# A nanobody interface on the tryptophan synthase alpha chain

The nanobody covers a surface of the tryptophan synthase alpha chain made largely of loops, with contributions from neighboring helices and strands. This surface offers both nonpolar side chains and backbone groups available for hydrogen bonding. All structures here are computed, and every binding outcome is a prediction from them rather than a measurement.

Target sequence: MGVEKIKAAFENGKKAFIPYVMGGDGGLEKLKERIRFLDEAGASIVEIGIPFSDPVADGPTIQRAGKRALDSGVTLKGIFQALAEVRKEVQMPFVLMTYLNPVLAFGKERFIENCIEAGVDGIIVPDLPYEEQNIIAPLLREVNIALIPLVTVTSPIERIEKITSESEGFVYAVTVAGVTGVRQNFKEEIHSYLEKVKSHVNLPVVAGFGISTKEHVEEMVTICDGVVVGSKVIELLENEKREEICELIYATKQKEEA

Starting nanobody: QVQLVESGGGLVQPGGSLRLSCAASGFTFSEYTMSWVRQAPGEGFEWVSSIFSNGKTKDGDSAKGRFTTSRDDAKNTLYLQMSNLQPEDTGVYYCATSDGLFGYLAMASWGQGTQVTVSS

Predicted complex (target, then binder):
């Protein structure tokens, strides 16, 4: 169910829009309300961040969202309960984004049991290197929850092939979205890199980070199978600008019909 | 508008040292993870190092023991102190940052780069 729900989001050449929300930012009722809205607006998959006390790897917008969640007293167990409740109302796949330590502190087996109960379909653990996957990957495979691989513009193609050959769901390609004041050839080099990644993997490739405009979305879906939008979605939700989120989502759907 | 301008590159003999700078503007520099990335001629990009908003660093294999990354938030400047340079360190060195997920993995904004050439 989990891995297959994620695969279905990309079937028939569909271009995925994958918004990121911070779990518990504004409270657990707001989390559920936002997931309902994103599903109704046509998001393909929702990424739910697990707030962490030391989120230095994330940019400042995401760090502030996590701090708001922690300051409100949200717990991981509470997030699982909220997801289990909203799962009854929506069919959109759920993907958790979490650092490794919250998983270990919760208990690996307990974490996975709660993922099953909450209807979580995939997990991203950005600080878990490929060489250490055995910490959690076998447990996830047993229950058909995807461990979603991350690749970067600095990843050699041979490493990308190795990382993705045993992976499920989609490939999260963390790449350059906005290059200001630089030469035109640099942008073309990055797009060529994304095309190279896509040609070397057997999973959908989704571009993440730095995507903030309709034009960015339209451009990326010509190269990739979808986009992740994090900071901009958090900002728009906080500022009650839901129509702008709908416009971003719609930008992926126009390309599907071409 | 984010702007990143690298400087301090040049020609140096093996075993030599260089200090690269990256002048940043258009964002609240102190809140961002900053990274150095390099590209040797005809090669792909290689992550060199990152420095988080709290001042902690994370180094790539090529940087450990030889390169020191620092930041001066009052001057909006990122630094890379390179020592014991070898010919394989030749390349264009870029400054990069992101407001996105996985800040040291995601480098959404890049500078134009500065050339470092190590030859005898």
């Amino acid at each position: 169910m989990g891995v297959e729900k994620i695969k279905a989001a990309f079937e028939n050449g569909k271009k995925a829009f994958i918004p990121y929300v911070m779990g518990g930012d504004g409270g657990l009722e707001k989390l559920k309300e936002r997931i309902r809205f994103l599903d109704e607006a046509g998001a393909s998959i929702v990424e739910i961040g697990i707030p962490f006390s030391d989120p230095v790897a994330d940019g400042p917008t995401i760090q502030r969202a996590g701090k708001r969640a922690l300051d409100s007293g949200v717990t991981l167990k509470g997030i699982f309960q909220a997801l289990a409740e909203v799962r009854k109302e929506v069919q959109m796949p759920f993907v958790l984004m979490t650092y490794l330590n919250p998983v270990l502190a919760f208990g690996k087996e307990r974490f996975i049991e709660n993922c099953i109960e909450a209807g979580v379909d995939g997990i991203i653990v950005p600080d878990l290197p490929y060489e250490e996957q055995n910490i959690i990957a076998p447990l996830l495979r047993e229950v058909n929850i995807a461990l979603i691989p991350l690749v970067t513009v600095t990843s050699p193609i041979e490493r990308i092939e190795k990382i993705t050959s045993e992976s499920e769901g989609f490939v999260y390609a963390v790449t350059v979205a906005g290059v200001t004041g630089v030469r035109q050839n640099f942008k073309e080099e990055i797009h060529s890199y994304l095309e190279k990644v896509k040609s070397h993997v057997n999973l959908p490739v989704v571009a993440g980070f730095g995507i903030s405009t309709k034009e960015h979305v339209e451009e990326m879906v010509t190269i990739c199978d979808g986009v992740v939008v994090g900071s901009k979605v958090i900002e728009l939700l906080e500022n009650e600008k839901r129509e702008e989120i709908c416009e971003l989502i719609y930008a992926t759907k126009q390309k599907e019909e071409a | 508008q984010v702007q990143l301008v690298e400087s301090g590159g040049g020609l140096v003999q093996p075993g030599g040292s260089l200090r690269l700078s990256c002048a940043a503007s258009g964002f609240t520099f102190s809140e961002y993870t900053m990274s150095w990335v390099r590209q040797a001629p005809g090669e792909g990009f290689e992550w060199v190092s990152s420095i988080f908003s709290n001042g902690k660093t994370k180094d790539g294999d090529s940087a450990k023991g030889r390169f020191t990354t620092s930041r001066d938030d009052a001057k909006n400047t990122l630094y890379l102190q390179m020592s014991n340079l070898q010919p394989e360190d030749t390349g264009v060195y870029y400054c990069a940052t992101s407001d996105g997920l996985f800040g040291y993995l995601a480098m959404a904004s890049w500078g134009q780069g500065t050339q470092v050439t190590v030859s005898s």

Residues are numbered sequentially along each chain, not by an antibody scheme. The binder's variable loops, CDR1, CDR2 and CDR3, meet the target between Val56 and Arg64, while its framework lies against target Val153, Thr154 and Phe186. Each trial mutates the baseline, the best design so far, and is compared with it.

## CDR3 and CDR1 around the target's Asp58 loop

Trial 1, G100A/L101P in CDR3, gives a predicted gain in affinity and becomes the baseline. Binder Ala100 keeps the backbone hydrogen bond to target Gly59 and adds contact with Phe209. Binder Pro101 retains leucine's contacts with target Tyr20 and Ile62 and also reaches Met97 and Phe209. Binder Phe102 shifts from target Leu150 and Tyr172 to Thr98 and Tyr99. Both mutations restrict the backbone and may settle CDR3 against this nonpolar patch, but their contributions cannot be separated.

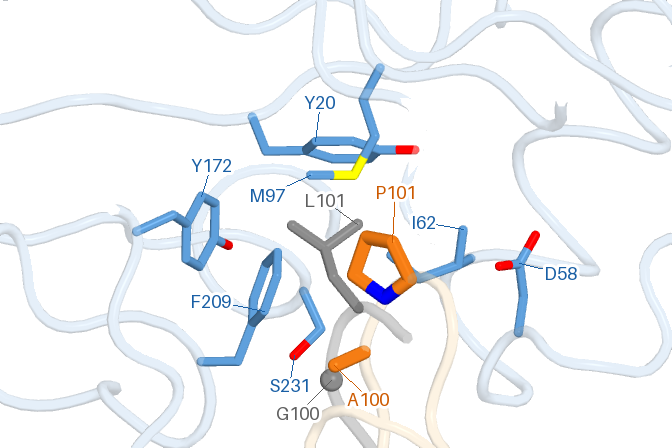
G100A/L101P, with old side chains in gray, new ones in orange and target residues, including Tyr20, Ile62, Met97 and Phe209, in blue. These views use one predicted model apiece and draw its polar contacts as dashes; only those that persist from model to model count as bonds in the text.

In trial 2, T33P in CDR1 is predicted to improve binding and is carried forward. In the baseline, binder Thr33 only grazes target Val56 and Ala57, whereas proline rests against Asp58. A compact, rigid ring may fit this loop more closely, and the gain comes even though binder Gln112 loses its hold on target Gly181.

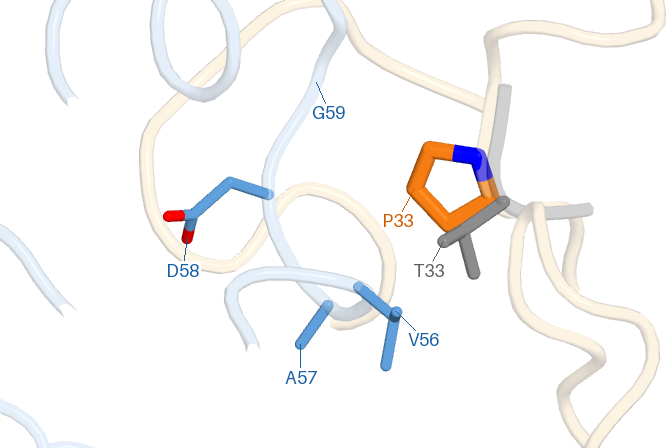
T33P beside target Val56, Ala57, Asp58 and Gly59.

Trial 3 places G103K in CDR3, and predicted affinity decreases sharply. Binder Gly103 forms a backbone hydrogen bond with target Ala57; lysine loses it and touches Pro126 instead. Binder Tyr104 also leaves target Ala57, and new framework contacts with target Phe186 and Ile190 do not compensate. The loop probably needs glycine's small size or backbone freedom here.

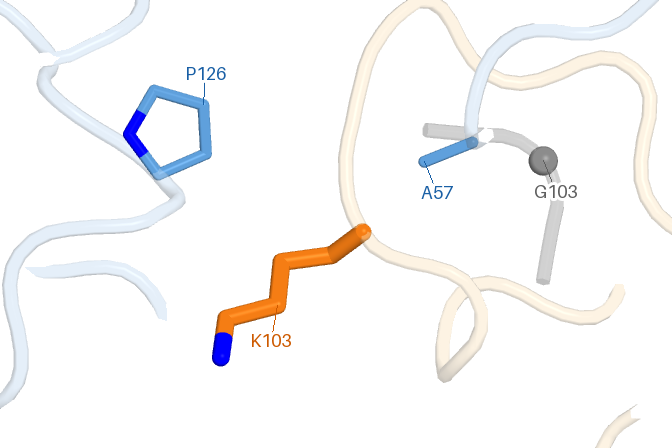
G103K near target Ala57 and Pro126, with the old binder superimposed on the new pose.

## CDR2 and CDR3 near target Val56 and Ala57

Trial 4, F52W/P101M in CDR2 and CDR3, yields a much poorer predicted binder. Binder Trp52 meets target Val56 and Ala57 as phenylalanine does, so the larger ring finds no new partner. Binder Met101 keeps target Tyr20, Ile62 and Met97 but loses Phe209. Extra bulk at one site or lost rigidity at the other could be responsible.

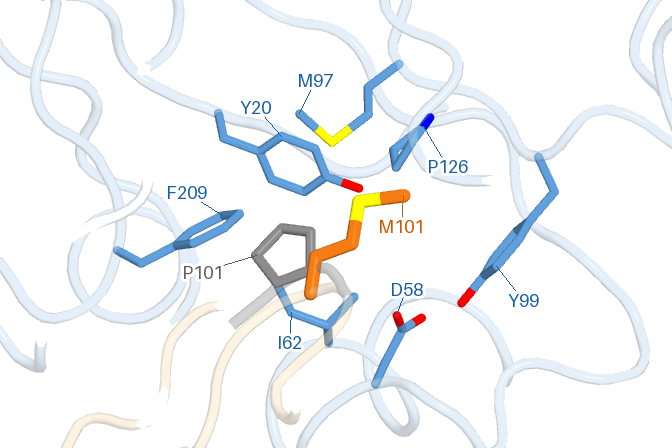
P101M among target residues including Tyr20, Ile62, Met97 and Phe209.

N54W in CDR2, trial 5, is expected to reduce affinity greatly. Asparagine and tryptophan both lie against target Val56, but the mutant also has binder Asp99 close to target Glu235. Repulsion between these negative charges may contribute, perhaps because the bulky ring shifts how the binder sits.

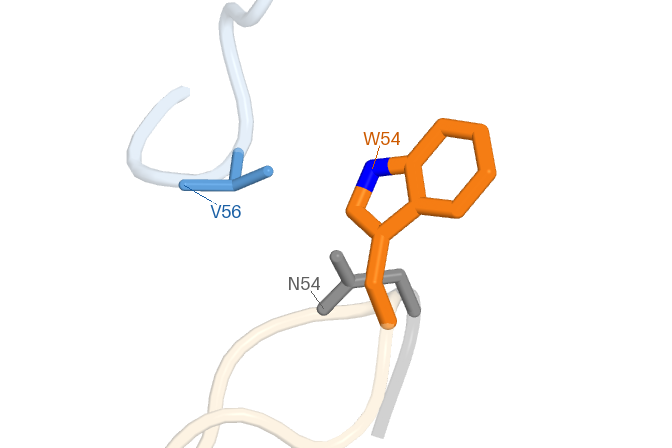
N54W next to target Val56.

Trial 6, Y104S in CDR3, brings a large predicted loss. Binder Tyr104 lies against target Ala57, and serine replaces that contact with a backbone hydrogen bond to the same residue. Binder Gln112 also regains its bond to target Gly181. These polar additions apparently cannot replace the cover that an aromatic ring provides.

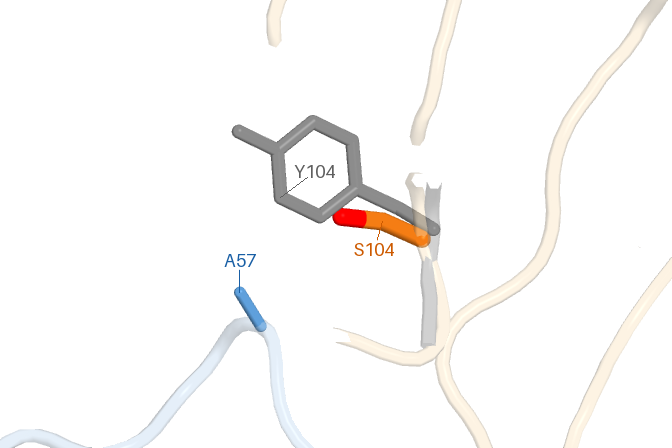
Y104S next to target Ala57.

## The end of CDR3 near target Thr180 and Gly210

Trial 7 places A108D in CDR3, and predicted affinity increases, so the mutation joins the baseline. Binder Ala108 only skims target Thr175 to Gly178, Phe209 and Gly210. Aspartate sits against target Gly210 and hydrogen-bonds to its backbone, while its own backbone bonds to target Thr180. Binder Phe102 gains contact with target Ala57, and binder Met107 with target Thr175. Carboxylates are good acceptors for backbone amides, so aspartate plausibly anchors a loosely held stretch.

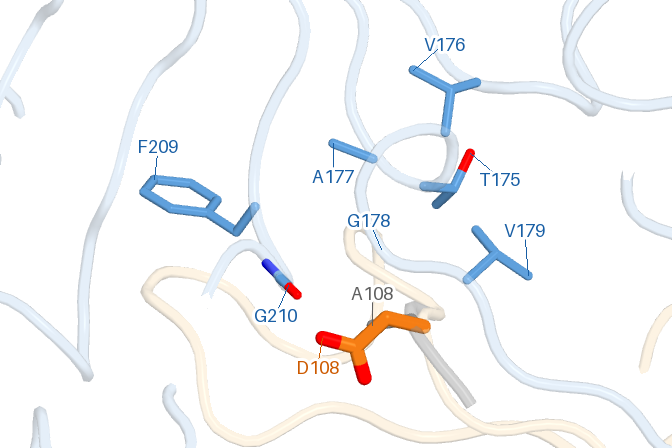
A108D with target Thr175 through Val179, Phe209 and Gly210.

## CDR2 and the center of CDR3

In trial 8, F52Y in CDR2 is predicted to impair binding. Either ring touches target Val56 and Ala57, so the contacts do not explain the difference. One possibility is that the added hydroxyl gives up water without finding a partner on this nonpolar surface.

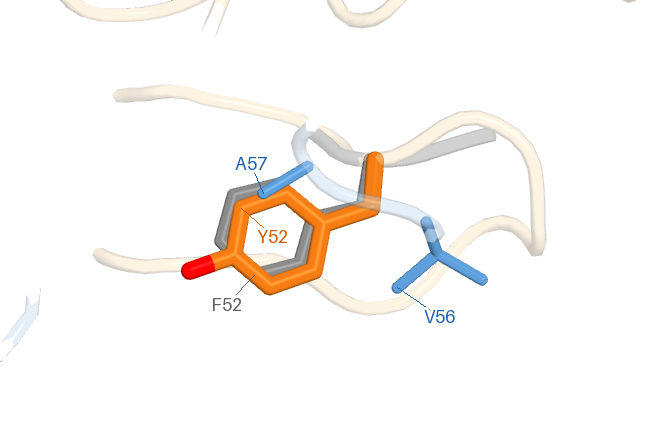
F52Y beside target Val56 and Ala57.

Trial 9, P101M alone in CDR3, produces a large predicted loss. Methionine again retains target Tyr20, Ile62 and Met97 while losing Phe209. Farther along the loop, binder Met107 leaves target Thr175, and binder Asp108 loses its backbone-to-backbone bond with target Thr180. Proline's shape and rigidity therefore seem to matter beyond its nonpolar character. P101M could account for trial 4, leaving the effect of F52W unknown.

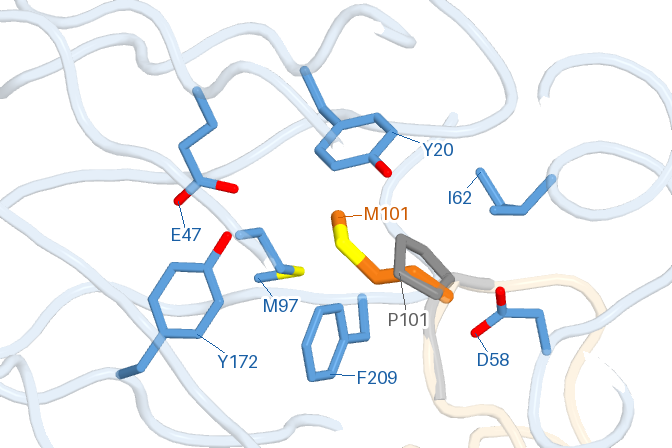
P101M with target residues including Tyr20, Ile62, Met97, Tyr172 and Phe209.

With F52E/S53T in CDR2, trial 10, predicted affinity decreases steeply. Binder Glu52 keeps target Val56 but loses Ala57. Binder Thr53 forms a backbone hydrogen bond with target Val56, which serine scarcely reaches. Binder Met107 and Asp108 lose the same contacts as in trial 9. Placing a charge against nonpolar residues is a plausible cost, although neither mutation is tested alone.

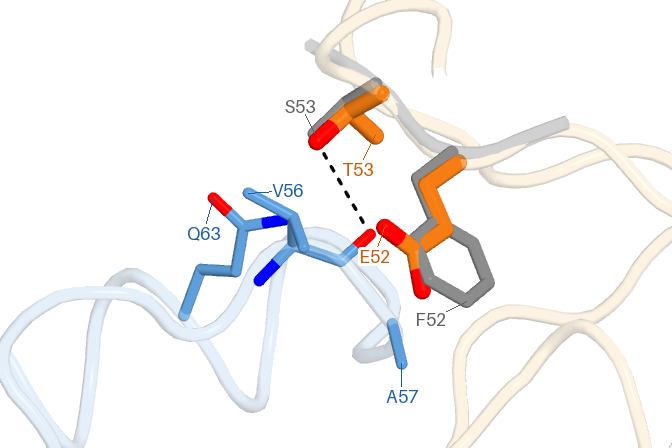
F52E/S53T near target Val56, Ala57 and Gln63.

Trial 11, A100Q/L105D in CDR3, is expected to reduce affinity substantially. Binder Gln100 preserves alanine's contacts with target Gly59 and Phe209 and adds hydrogen bonds to Ser231. Binder Asp105, like leucine, touches target Thr152. However, binder Phe102 leaves target Ala57, and the losses at binder Met107 and Asp108 recur. Crowding by glutamine or partial burial of aspartate may outweigh the new bonds.

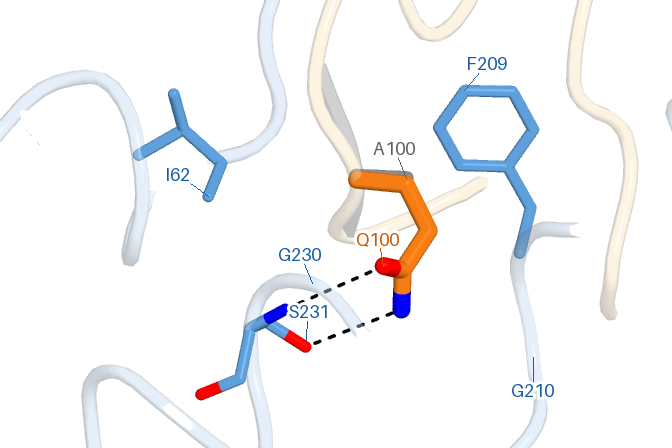
A100Q among target Ile62, Phe209, Gly210, Gly230 and Ser231.

Y104F in CDR3, trial 12, makes a poorer predicted binder. Phenylalanine stays against target Ala57 and adds a backbone hydrogen bond to it. Although contacts appear elsewhere, binder Phe102, Leu105 and Met107 lose target Ala57, Thr152 and Thr175, respectively. Together with the larger loss for serine, this suggests that the ring does much of the work and the hydroxyl helps position the loop.

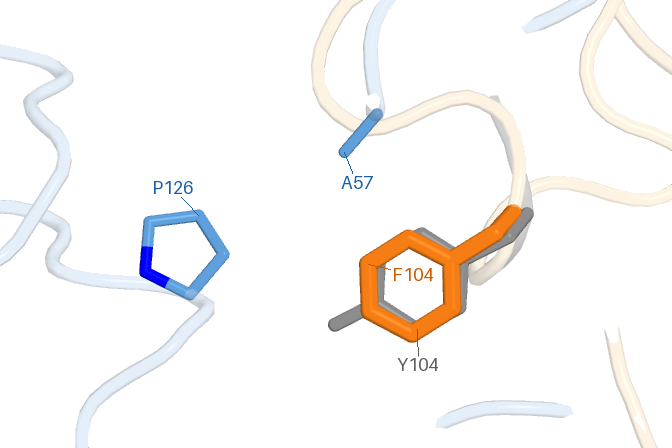
Y104F near target Ala57 and Pro126.

Trial 13, S53R/L105W in CDR2 and CDR3, is predicted to impair binding severely. Binder Arg53 touches and hydrogen-bonds to target Gln63, which serine only brushes, and binder Trp105 keeps leucine's contact with target Thr152. The framework gains contacts with target Val176 and Gly181, while the losses at binder Met107 and Asp108 return. Either large side chain may be difficult to accommodate.

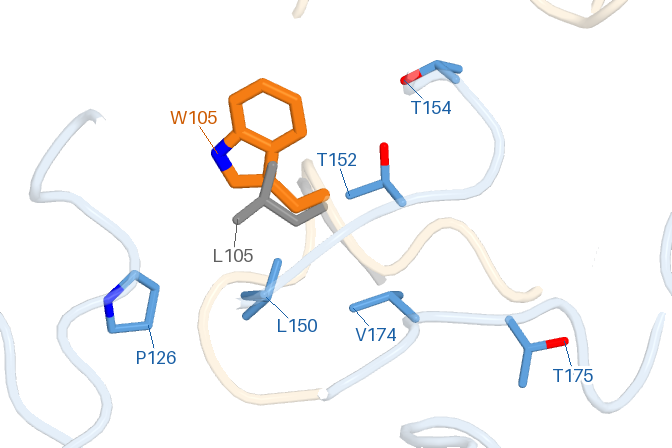
L105W among target residues including Pro126, Leu150, Thr152 and Val174.

In trial 14, N54A in CDR2 gives a predicted loss. Alanine hardly reaches target Val56, against which asparagine rests. Since tryptophan fares poorly too, an intermediate size may fit best. The losses at binder Met107 and Asp108 appear again, but they accompany such varied mutations that they may say little about any particular one.

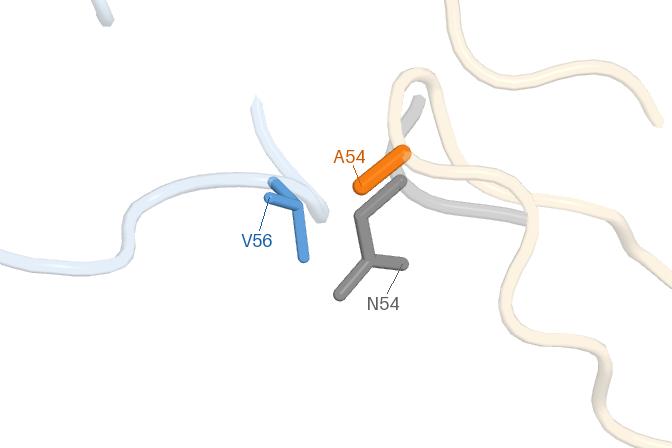
N54A next to target Val56.

## CDR3 and CDR1 at the helix bearing target Pro60

Trial 15 introduces D99N in CDR3, and predicted affinity decreases. Asparagine keeps aspartate's contacts with target Pro60 and Thr61, including hydrogen bonds to the threonine's backbone and side chain. The backbone bond to target Ser231 disappears, and the losses at binder Met107 and Asp108 recur. A negative charge may suit the exposed amides at the start of this helix better than a neutral group does.

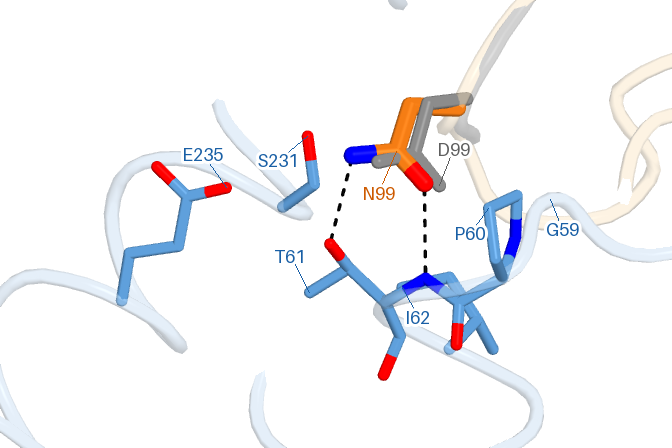
D99N with target residues including Pro60, Thr61, Ser231 and Glu235.

Trial 16, Y32I/S109Y in CDR1 and CDR3, is expected to reduce affinity. Binder Ile32 meets target Pro60 as tyrosine does. Binder position 109 stays peripheral, grazing target Gly178 instead of Thr180. Binder Phe102 and Trp110 gain contacts while Met107 and Asp108 show the familiar losses. An aromatic ring may cover proline better, but the contacts single out neither mutation.

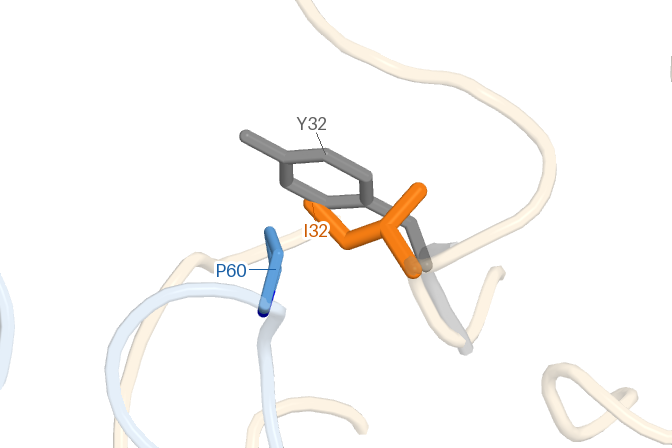
Y32I next to target Pro60.

## The whole interface

The best design is the baseline from trial 7, carrying T33P/G100A/L101P/A108D. It is a far better predicted binder than the starting nanobody, and its interface is modeled with confidence.

Final nanobody: QVQLVESGGGLVQPGGSLRLSCAASGFTFSEYPMSWVRQAPGEGFEWVSSIFSNGKTKDGDSAKGRFTTSRDDAKNTLYLQMSNLQPEDTGVYYCATSDAPFGYLAMDSWGQGTQVTVSS

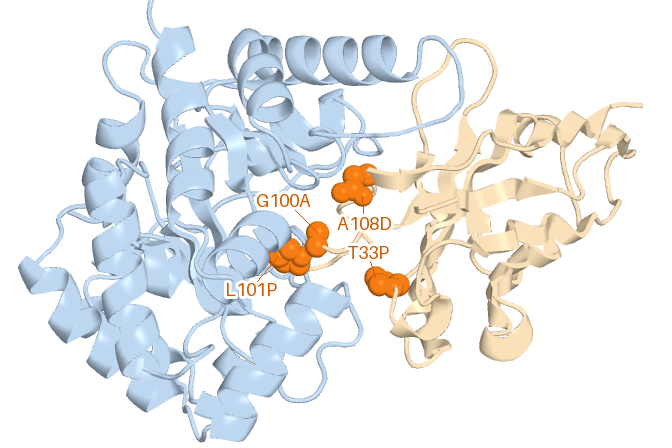
The final complex, with the target in pale blue, the binder in pale orange and side chains that differ from the start as orange spheres.

The predictions favor a compact, conformationally restricted CDR3 against the target's nonpolar patch of Tyr20, Ile62, Met97 and Phe209, supplied by binder Ala100 and Pro101, with Phe102 alongside. On either side, they favor aspartates that bond to target backbone: binder Asp99 at target Thr61, and binder Asp108 at target Gly210.

Along target Val56 to Asp58, the preferred binder residues are proline at 33, a nonpolar phenyl ring at 52, a medium-sized asparagine at 54, glycine at 103 and tyrosine at 104. Framework Phe45, Trp47 and Trp110 cover target Val153, Thr154 and Phe186, though no trial varies them. Binder Tyr32, Ser53, Leu105 and Ser109 are reasonable to retain, with the caveat that they are changed only in pairs.

The predictions disfavor flexible methionine at binder position 101, lysine at 103, tryptophan or alanine at 54, and removal of the ring at 104. Even the conservative F52Y, D99N and Y104F reduce predicted affinity, and added hydrogen bonds appear to help only when the surrounding fit is preserved.